The target is the HPr domain of the multiphosphoryl transfer protein from Escherichia coli O157:H7.

Target sequence, whose residues are cited without a prefix: MLTIQFLCPLPNGLHARPAWELKEQCSQWQSEITFINHRQNAKADAKSSLALIGTGTLFNDSCSLNISGSDEEQARRVLEEYIQVRFIDS

Starting antibody Fv, numbered sequentially along each of its heavy (H:) and light (L:) chains: VH: QVQLVQSGAEVKKPGASVKVSCKASGYTFTGYGINWMRQAPGQGLEWMGWIYPSDGKTKYADKFQGRVTFTLDTSISTAYMELSRLRSDDTAVYYCARGSEEHLPVLGYWGQGTLVTVSS VL: DVVMTQSPLSLPVTLGQPASISCRSSQSLPPIIAKSTLHWYLQKPGQSPQLLIYKASNRASGVPDRFSGSGSGTDFTLKISRVEAEDVGVYYCMQTLGGIRTFGQGTKLEIK

This is the structural model for those sequences.
């Protein structure tokens, strides 16, 4: 299991559009991917946009993605870039 | 072997535009973002923004928003940076760069640089 | 906006002596997250920048072990245990945060 730790970079929080985009990025992988909001003590299947929205994630919340499966190393590498660079309100 | 080869030096007058090319080879072009930086003579590095060939999304640094445009020609694995309404303080070496294999958010492969001189 | 402040801006060093460069971010972050955002580059004279250290402390491929990085939160340090002639150039820290990349001003390392 590999973990990506980050602060939620979205000024308006993890609402429908960024949740859908994150879900699309996570759904490309065979690995199980769990999103954790540490402030809310909430967990979600990162392949479900409804579950992601349900975490109540706000700007600067401490978050993690836990990645576990046969493709976990490639998934972590690509998802780390997405989270750090492209996970933004456009 | 990953390479980024940039177009040659340019001399421009104030008010003109410049378009710098960055031709990629040795990897799958659509798999990685392209970042643009510049460096004025005797000055530090400055990030201008990025473009992702996979979906064409862009991010521009606030300082350049409205003056810079990133484009692609994926058929020849080439990225372009166009800077408009040039001023003398736009004189710089312009670089393109791609993410590192060890850590994609880090810029591990850089072009050779393109000197753009803006003088009246 | 994030501001990255390097010191010193000029660093003359005698060959074989240690060198230390500091970088401070204006953005306070939890230590493990801060480390993941901070990287070091060297630009040798007449060359493009090259990656030295990523995620605060990891040496890039081919970088000698006399280079080391440390730090967390807002304060980061690059150290060279014994400076060699090939180490001459300008050192930059860079932070990647929120899709934005911010470079420090650079530290010019020269041999006395």
């Amino acid at each position: 299991m590999l973990t990506i730790q980050f602060l939620c970079p979205l000024p308006n929080g993890l609402h429908a559009r960024p949740a859908w985009e994150l879900k699309e990025q996570c759904s490309q992988w065979q690995s199980e991917i769990t999103f954790i909001n540490h402030r809310q003590n909430a967990k979600a299947d990162a392949k479900s946009s409804l579950a992601l929205i349900g975490t109540g994630t706000l700007f600067n919340d401490s978050c993690s993605l836990n990645i576990s499966g046969s493709d976990e190393e490639q998934a972590r590498r690509v998802l780390e870039e997405y989270i750090q660079v492209r996970f933004i309100d456009s | 072997q990953v390479q980024l080869v940039q177009s040659g030096a340019e001399v421009k007058k104030p008010g003109a535009s410049v378009k710098v090319s960055c031709k990629a080879s040795g990897y799958t072009f659509t798999g990685y973002g392209i970042n643009w930086m510049r460096q004025a003579p005797g000055q530090g590095l400055e990030w201008m923004g990025w473009i992702y060939p996979s979906d064409g999304k862009t991010k521009y640094a606030d300082k350049f928003q409205g003056r810079v445009t990133f484009t692609l020609d994926t058929s020849i694995s080439t990225a372009y940076m166009e800077l408009s309404r040039l001023r003398s303080d736009d004189t710089a070496v312009y670089y393109c760069a791609r993410g590192s294999e060890e850590h994609l958010p880090v810029l591990g492969y850089w072009g050779q640089g393109t000197l753009v001189t803006v003088s009246s | 906006d994030v501001v990255m402040t390097q010191s010193p801006l000029s660093l003359p060093v005698t060959l074989g002596q240690p060198a230390s460069i500091s970088c401070r971010s204006s953005q306070s972050l939890p230590p493990i997250i801060a480390k993941s955002t901070l990287h070091w580059y060297l630009q040798k004279p007449g060359q493009s920048p090259q990656l030295l250290i990523y995620k605060a402390s990891n040496r890039a491929s081919g970088v000698p072990d006399r280079f080391s990085g440390s730090g967390s939160g807002t304060d980061f340090t690059l150290k060279i245990s014994r400076v060699e002639a090939e180490d001459v150039g300008v050192y930059y820290c860079m932070q990647t945060l929120g899709g934005i990349r911010t470079f420090g001003q650079g530290t010019k390392l020269e041999i006395k």

All structures here are modelled, and every effect on binding is a prediction drawn from them rather than a measurement.

## Variant 1: L:G98L and L:G99N

Two substitutions are made in CDR-L3, L:G98L and L:G99N, and the predicted outcome for binding is a decline. The leucine reaches P9 and F59, which glycine does not. The asparagine replaces a main-chain hydrogen bond to Q84 with bonds to the backbone of Q84 and V85, and lies against P9, V85 and I88. Meanwhile L:P30 loses L7, suggesting that the added bulk disturbs the neighbouring loop.

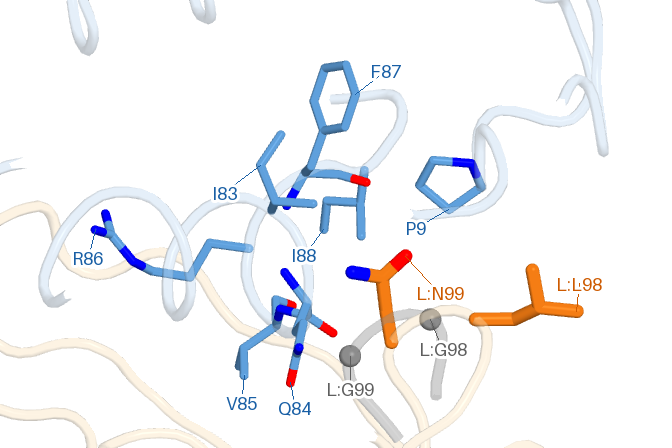
L:G98L and L:G99N near P9, Q84, V85 and I88, with old side chains gray, new ones orange and target residues blue. Each close-up shows one of several predicted models, with close polar atoms joined by dashes; a bond that most other predictions lack is treated as absent in the text.

## Variant 2: H:P105A

Following H:P105A in CDR-H3, the complex is predicted to be more stable. Alanine rests against E81 and Q84 as proline does, while L:S36 gains a backbone hydrogen bond to Q84. The smaller, less constrained residue may let the loops settle differently around this helix. This variant becomes the parent sequence.

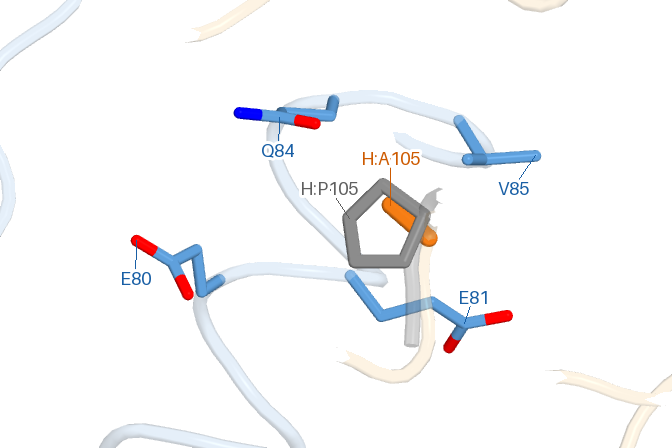
H:P105A beside target residues E80, E81, Q84 and V85.

## Variant 3: H:A105P and L:I32E

With the reversion H:A105P and L:I32E in CDR-L1, the binder is expected to bind less tightly. Proline keeps the contacts with E81 and Q84, and L:S36 exchanges its backbone bond to Q84 for another hydrogen bond to that residue. The glutamate, like the isoleucine, only grazes Q5. Undoing the previous gain could explain the decline, so the effect of L:I32E is unresolved.

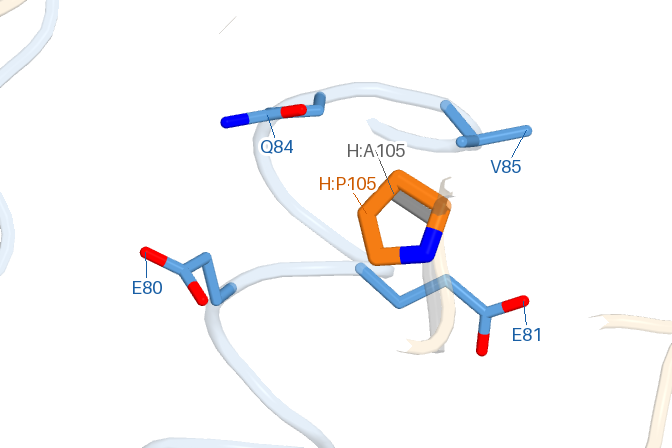
H:A105P with target residues E80, E81, Q84 and V85.

## Variant 4: H:A105P and L:G98R

The same reversion, H:A105P, is paired with L:G98R, and the predicted outcome is an improvement. Where glycine merely skims Q84 and I88, arginine lies against P9, while H:P105 retains E81 and Q84. Elsewhere H:D55 gains a salt bridge with R86, and H:E101 a backbone hydrogen bond to R77. Only L:G98R distinguishes this design from the start, so the credit goes to the arginine. This is the new parent sequence.

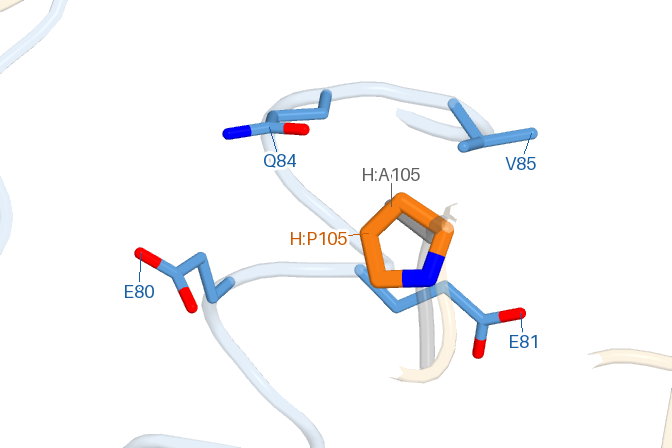
H:A105P among target residues E80, E81, Q84 and V85.

## Variant 5: H:H103S

Following H:H103S in CDR-H3, the modelled complex is about equally stable. Histidine leans on E80, whereas serine scarcely reaches it, and the salt bridge from H:D55 to R86 also disappears. Neither contact therefore seems essential. The parent sequence is retained.

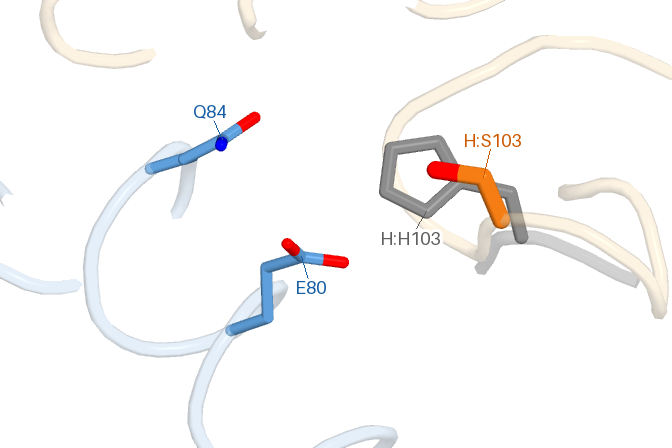
H:H103S next to target residues E80 and Q84.

## Variant 6: L:P30I and L:I33V

With L:P30I and L:I33V in CDR-L1, the binder is expected to bind far less tightly. In the parent sequence, L:P30 contacts L7 and L:I33 covers the strand formed by Q5, F6 and L7. The new L:I30 finds no steady partner, and L:V33 sits instead against E80 and Q84 on the helix. The loop appears to have shifted across the target, and a new main-chain bond between L:I32 and L7 does not compensate.

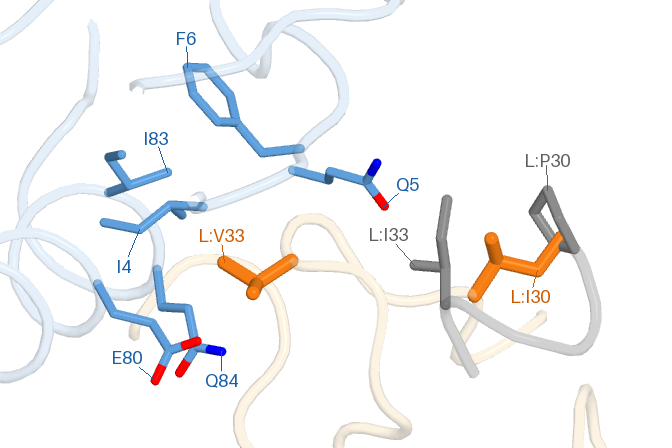
L:P30I and L:I33V near Q5, F6, E80 and Q84, with the old binder laid onto the new pose.

## Variant 7: H:L104P

CDR-H3 receives H:L104P, and predicted binding is essentially unchanged. Proline meets E81 as leucine does, which may be all this position requires. H:D55 loses R86, L:R98 loses P9 and H:E101 loses its backbone bond to R77, without evident cost. The substitution is not carried forward.

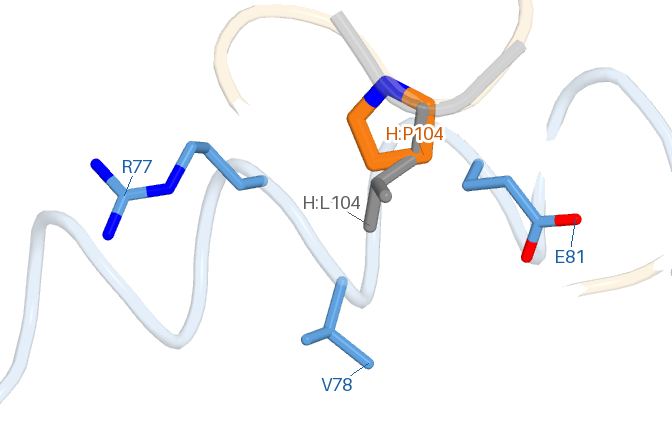
H:L104P beside target residues R77, V78 and E81.

## Variant 8: L:I33F

Following L:I33F, the complex is predicted to be less stable. Phenylalanine keeps Q5, F6 and L7 and extends to S62, but its neighbour L:I32 loses Q5, and L:S36 loses its hydrogen bond to Q84. The ring is plausibly too bulky to sit on the strand without displacing the rest of CDR-L1.

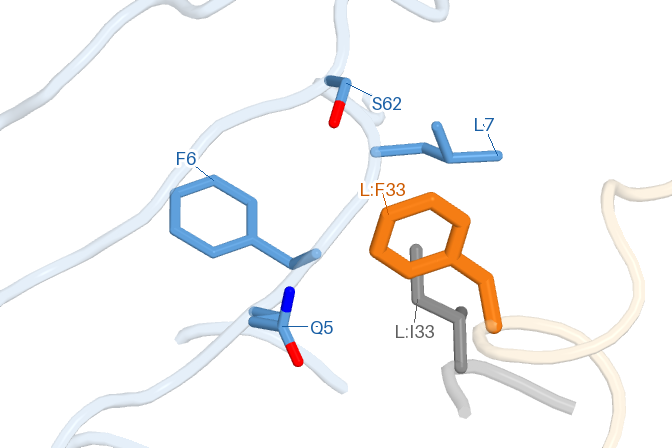
L:I33F with target residues Q5, F6, L7 and S62.

## Variant 9: H:H103S and L:T96I

With H:H103S and the CDR-L3 substitution L:T96I, the binder is expected to bind more tightly. Serine again gives up most of the contact with E80, and isoleucine, like threonine, only brushes Q84 and V85. Because H:H103S alone is neutral, the gain probably comes from L:T96I or from the pairing, although the contacts do not explain it. Both substitutions enter the parent sequence.

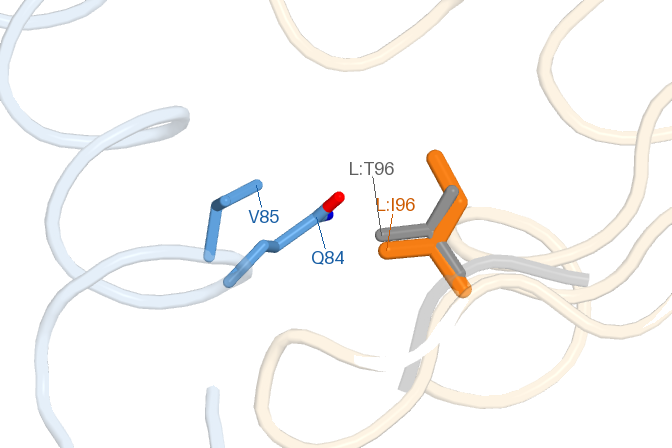
L:T96I near target residues Q84 and V85.

## Variant 10: L:R101Y

The substitution L:R101Y is made in CDR-L3, and the computed outcome is an improvement in binding. Both side chains make only marginal contact with V85, so no new interaction accounts for the result. An uncharged ring may simply suit the surroundings of this hydrophobic residue better than a positive charge. The tyrosine joins the parent sequence.

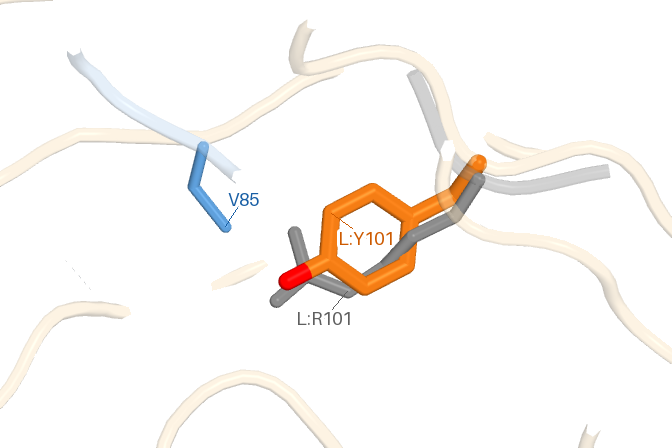
L:R101Y beside target residue V85.

## Variant 11: H:Y32D and H:E101Y

Following H:Y32D in CDR-H1 and H:E101Y in CDR-H3, the modelled complex is less stable. Replacing the glutamate removes its salt bridge and backbone hydrogen bond to R77. The aspartate replaces a glancing contact with R77 by a negative charge near E81, and H:Y52 loses its hold on E81 and V85. Repulsion and lost contacts may both contribute.

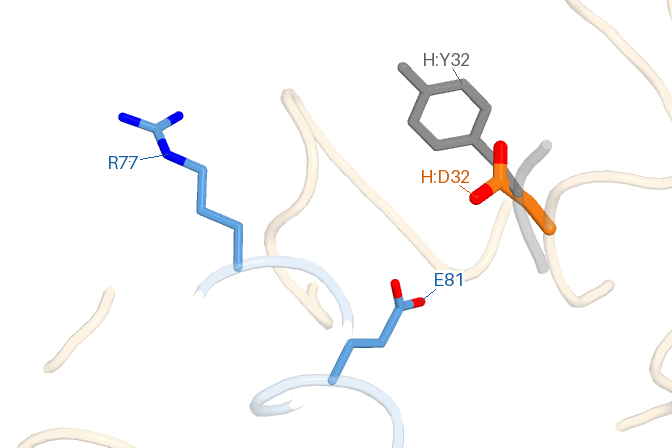
H:Y32D with target residues R77 and E81.

## Variant 12: L:I33N and L:S36F

With L:I33N and L:S36F in CDR-L1, weaker binding is expected. The polar asparagine largely withdraws from Q5, F6 and L7, while position L:36 moves from a faint contact with Q84 to a backbone hydrogen bond. H:E101 also loses its salt bridge. The loss of hydrophobic cover on the strand is a likely cause, though it is not isolated here.

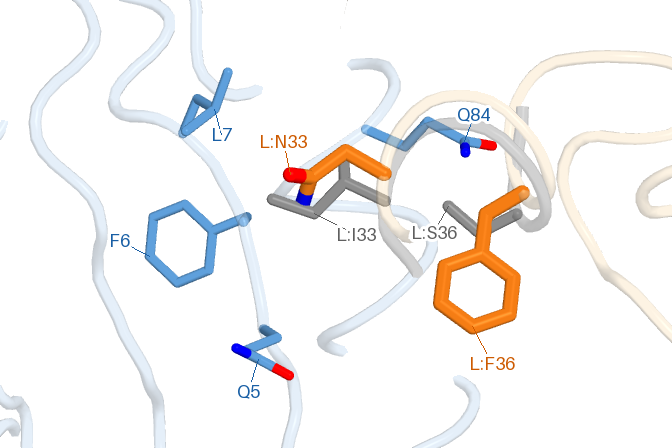
L:I33N and L:S36F near target residues Q5, F6, L7 and Q84.

## Variant 13: H:Y52Q and L:G99T

The binder receives H:Y52Q in CDR-H2 together with L:G99T, and predicted binding declines. Tyrosine hydrogen-bonds to E81 and spans E81, V85 and R86, whereas glutamine retains only R86. Threonine preserves the main-chain bond to Q84 and adds contacts with V85, R86 and I88, but H:W50 loses I88, perhaps through competition for space. Either substitution could be responsible.

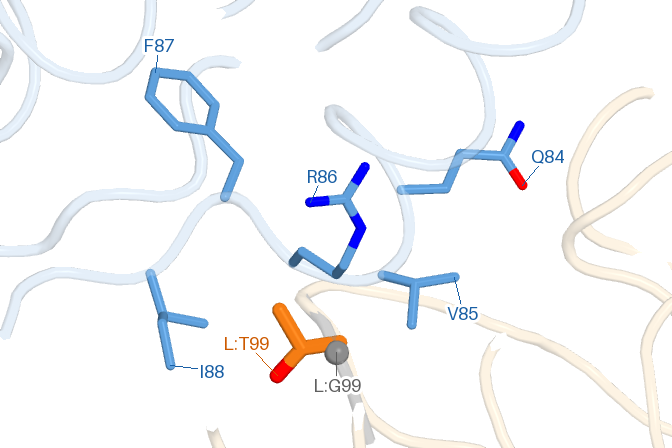
L:G99T among target residues Q84, V85, R86 and I88.

## Variant 14: H:S54E and L:R98S

Following H:S54E in CDR-H2 and L:R98S, the complex is computed to be less stable. In the parent sequence the arginine stretches across P9 and F59; serine loses F59 and hardly reaches P9. H:S54E forfeits only a faint contact with R86, so shortening the side chain at L:98 is the more probable cause.

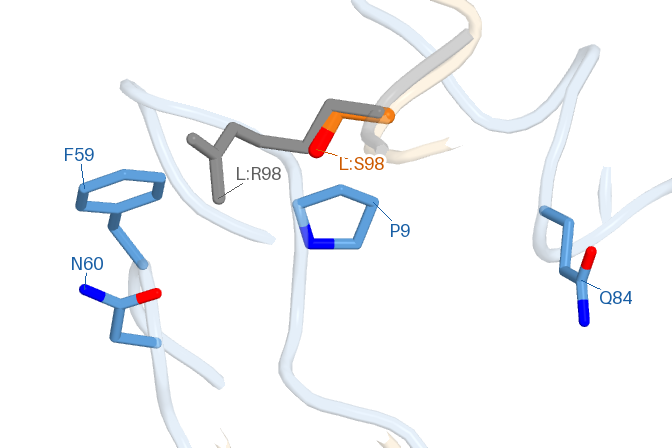
L:R98S with target residues P9, F59, N60 and Q84.

## Variant 15: H:Y52D

With H:Y52D, the binder is expected to bind less tightly. Aspartate forms a salt bridge with R86 but gives up the tyrosine's contacts with E81 and V85. The existing bridges from H:D55 to R86 and from H:K57 to E21 also break. Since this substitution is made alone, it suggests that a new charge pair cannot replace the aromatic ring and its hydroxyl.

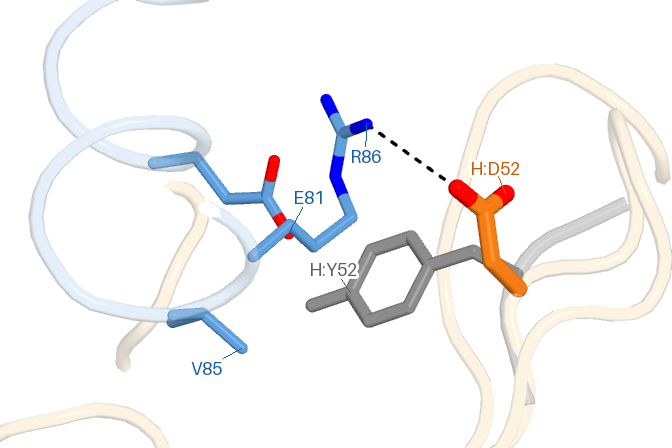
H:Y52D beside target residues E81, V85 and R86.

## Variant 16: H:Y32Q and L:G99A

H:Y32Q and L:G99A are introduced together, and the predicted outcome is no appreciable change. Glutamine loses the tyrosine's slight contact with R77, while alanine keeps the main-chain bond to Q84 and adds a contact with V85. That addition may be offset elsewhere, as H:W50 loses I88 and H:E101 its salt bridge. The parent sequence stands.

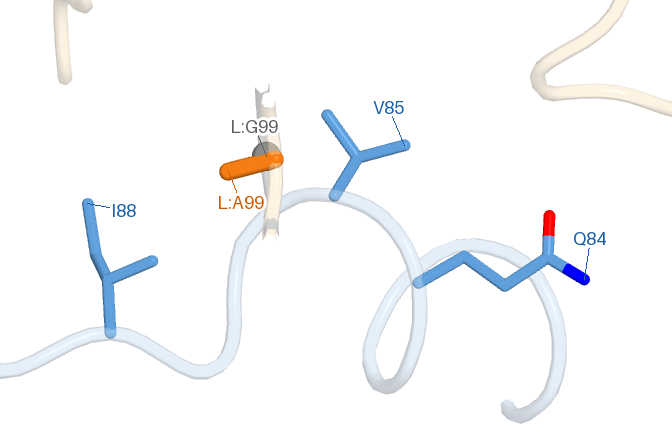
L:G99A near target residues Q84, V85 and I88.

## Variant 17: H:D55E and L:R98H

Following H:D55E in CDR-H2 and L:R98H, the modelled complex is slightly less stable. Glutamate keeps the salt bridge with R86 and adds a hydrogen bond to Q25, while histidine holds P9 but not F59. H:Y52 also loses E81 and V85. Both new residues preserve part of the former role, which may limit the cost.

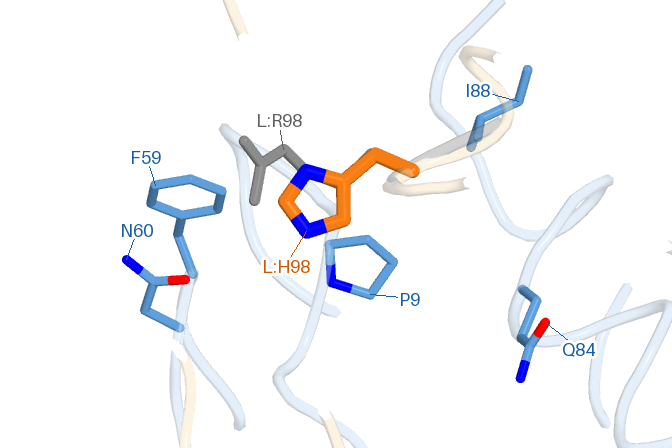
L:R98H with target residues P9, F59, N60 and I88.

## Variant 18: L:I96W

With L:I96W, the binder is expected to bind far less tightly. Isoleucine sits at the fringe of Q84 and V85, but with tryptophan the binder cannot be placed reliably on the target, so no new contacts can be described. The large ring may crowd a confined position and distort CDR-L3.

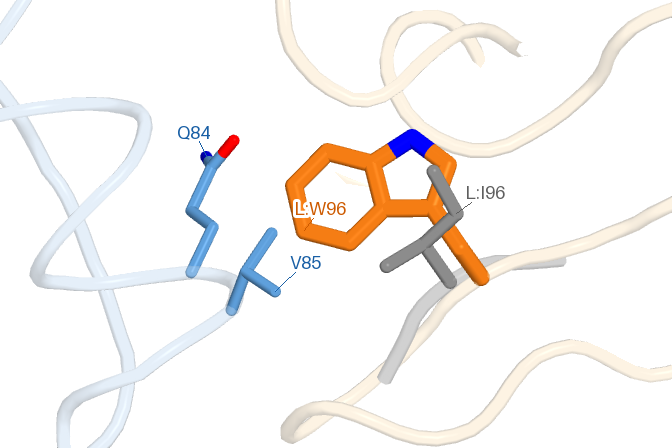
L:I96W beside target residues Q84 and V85.

## The resulting design and the target's preferences

The best design is variant 10, which differs from the start by H:H103S, L:T96I, L:G98R and L:R101Y. Its predicted binding is far better, and its interface is modelled with confidence.

Final sequence: VH: QVQLVQSGAEVKKPGASVKVSCKASGYTFTGYGINWMRQAPGQGLEWMGWIYPSDGKTKYADKFQGRVTFTLDTSISTAYMELSRLRSDDTAVYYCARGSEESLPVLGYWGQGTLVTVSS VL: DVVMTQSPLSLPVTLGQPASISCRSSQSLPPIIAKSTLHWYLQKPGQSPQLLIYKASNRASGVPDRFSGSGSGTDFTLKISRVEAEDVGVYYCMQILRGIYTFGQGTKLEIK

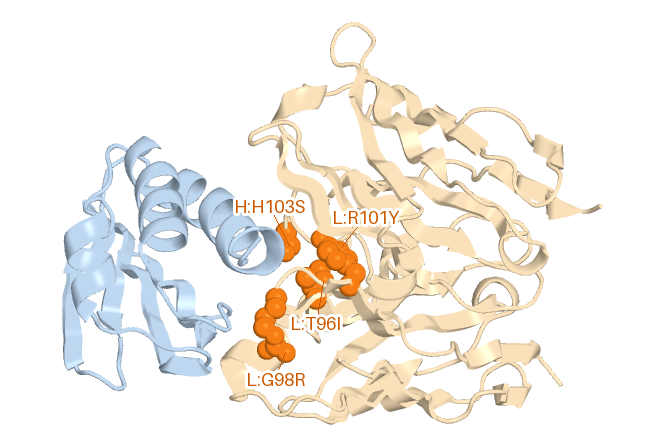
The whole final complex, with the target pale blue, the binder pale orange and side chains that differ from the start as orange spheres.

Along the target's helix, the predictions favor aromatic side chains from CDR-H2. H:W50 covers V85, R86 and the adjoining I88, although it is never varied, and H:Y52 bonds to E81; every variant that loses this bond fares worse. Around them, H:E101, H:D55, H:K57 and L:K55 pair with the opposite charges of R77, R86, E21 and E80, respectively, though the bridge from either acidic residue can lapse without a net penalty. In CDR-H3, H:103 tolerates serine and H:104 proline, and alanine at H:105 helps in the starting background.

On the target's strand and nearby loops, the predictions favor isoleucine at L:33 over Q5, F6 and L7, accompanied by L:P30, and a long arginine at L:98 against P9 and F59. Glycine or alanine suits L:99, whose main chain bonds to Q84. Isoleucine at L:96 and tyrosine at L:101 are favored near V85 despite little direct contact.

The predictions disfavor large rings at L:33 and L:96 and a short polar or acidic residue at H:52. Paired substitutions also argue, less firmly, against a negative charge at H:32 beside E81, a short side chain at L:98 and residues larger than alanine at L:99. Added contacts are not enough on this surface when they displace those of neighbouring binder residues.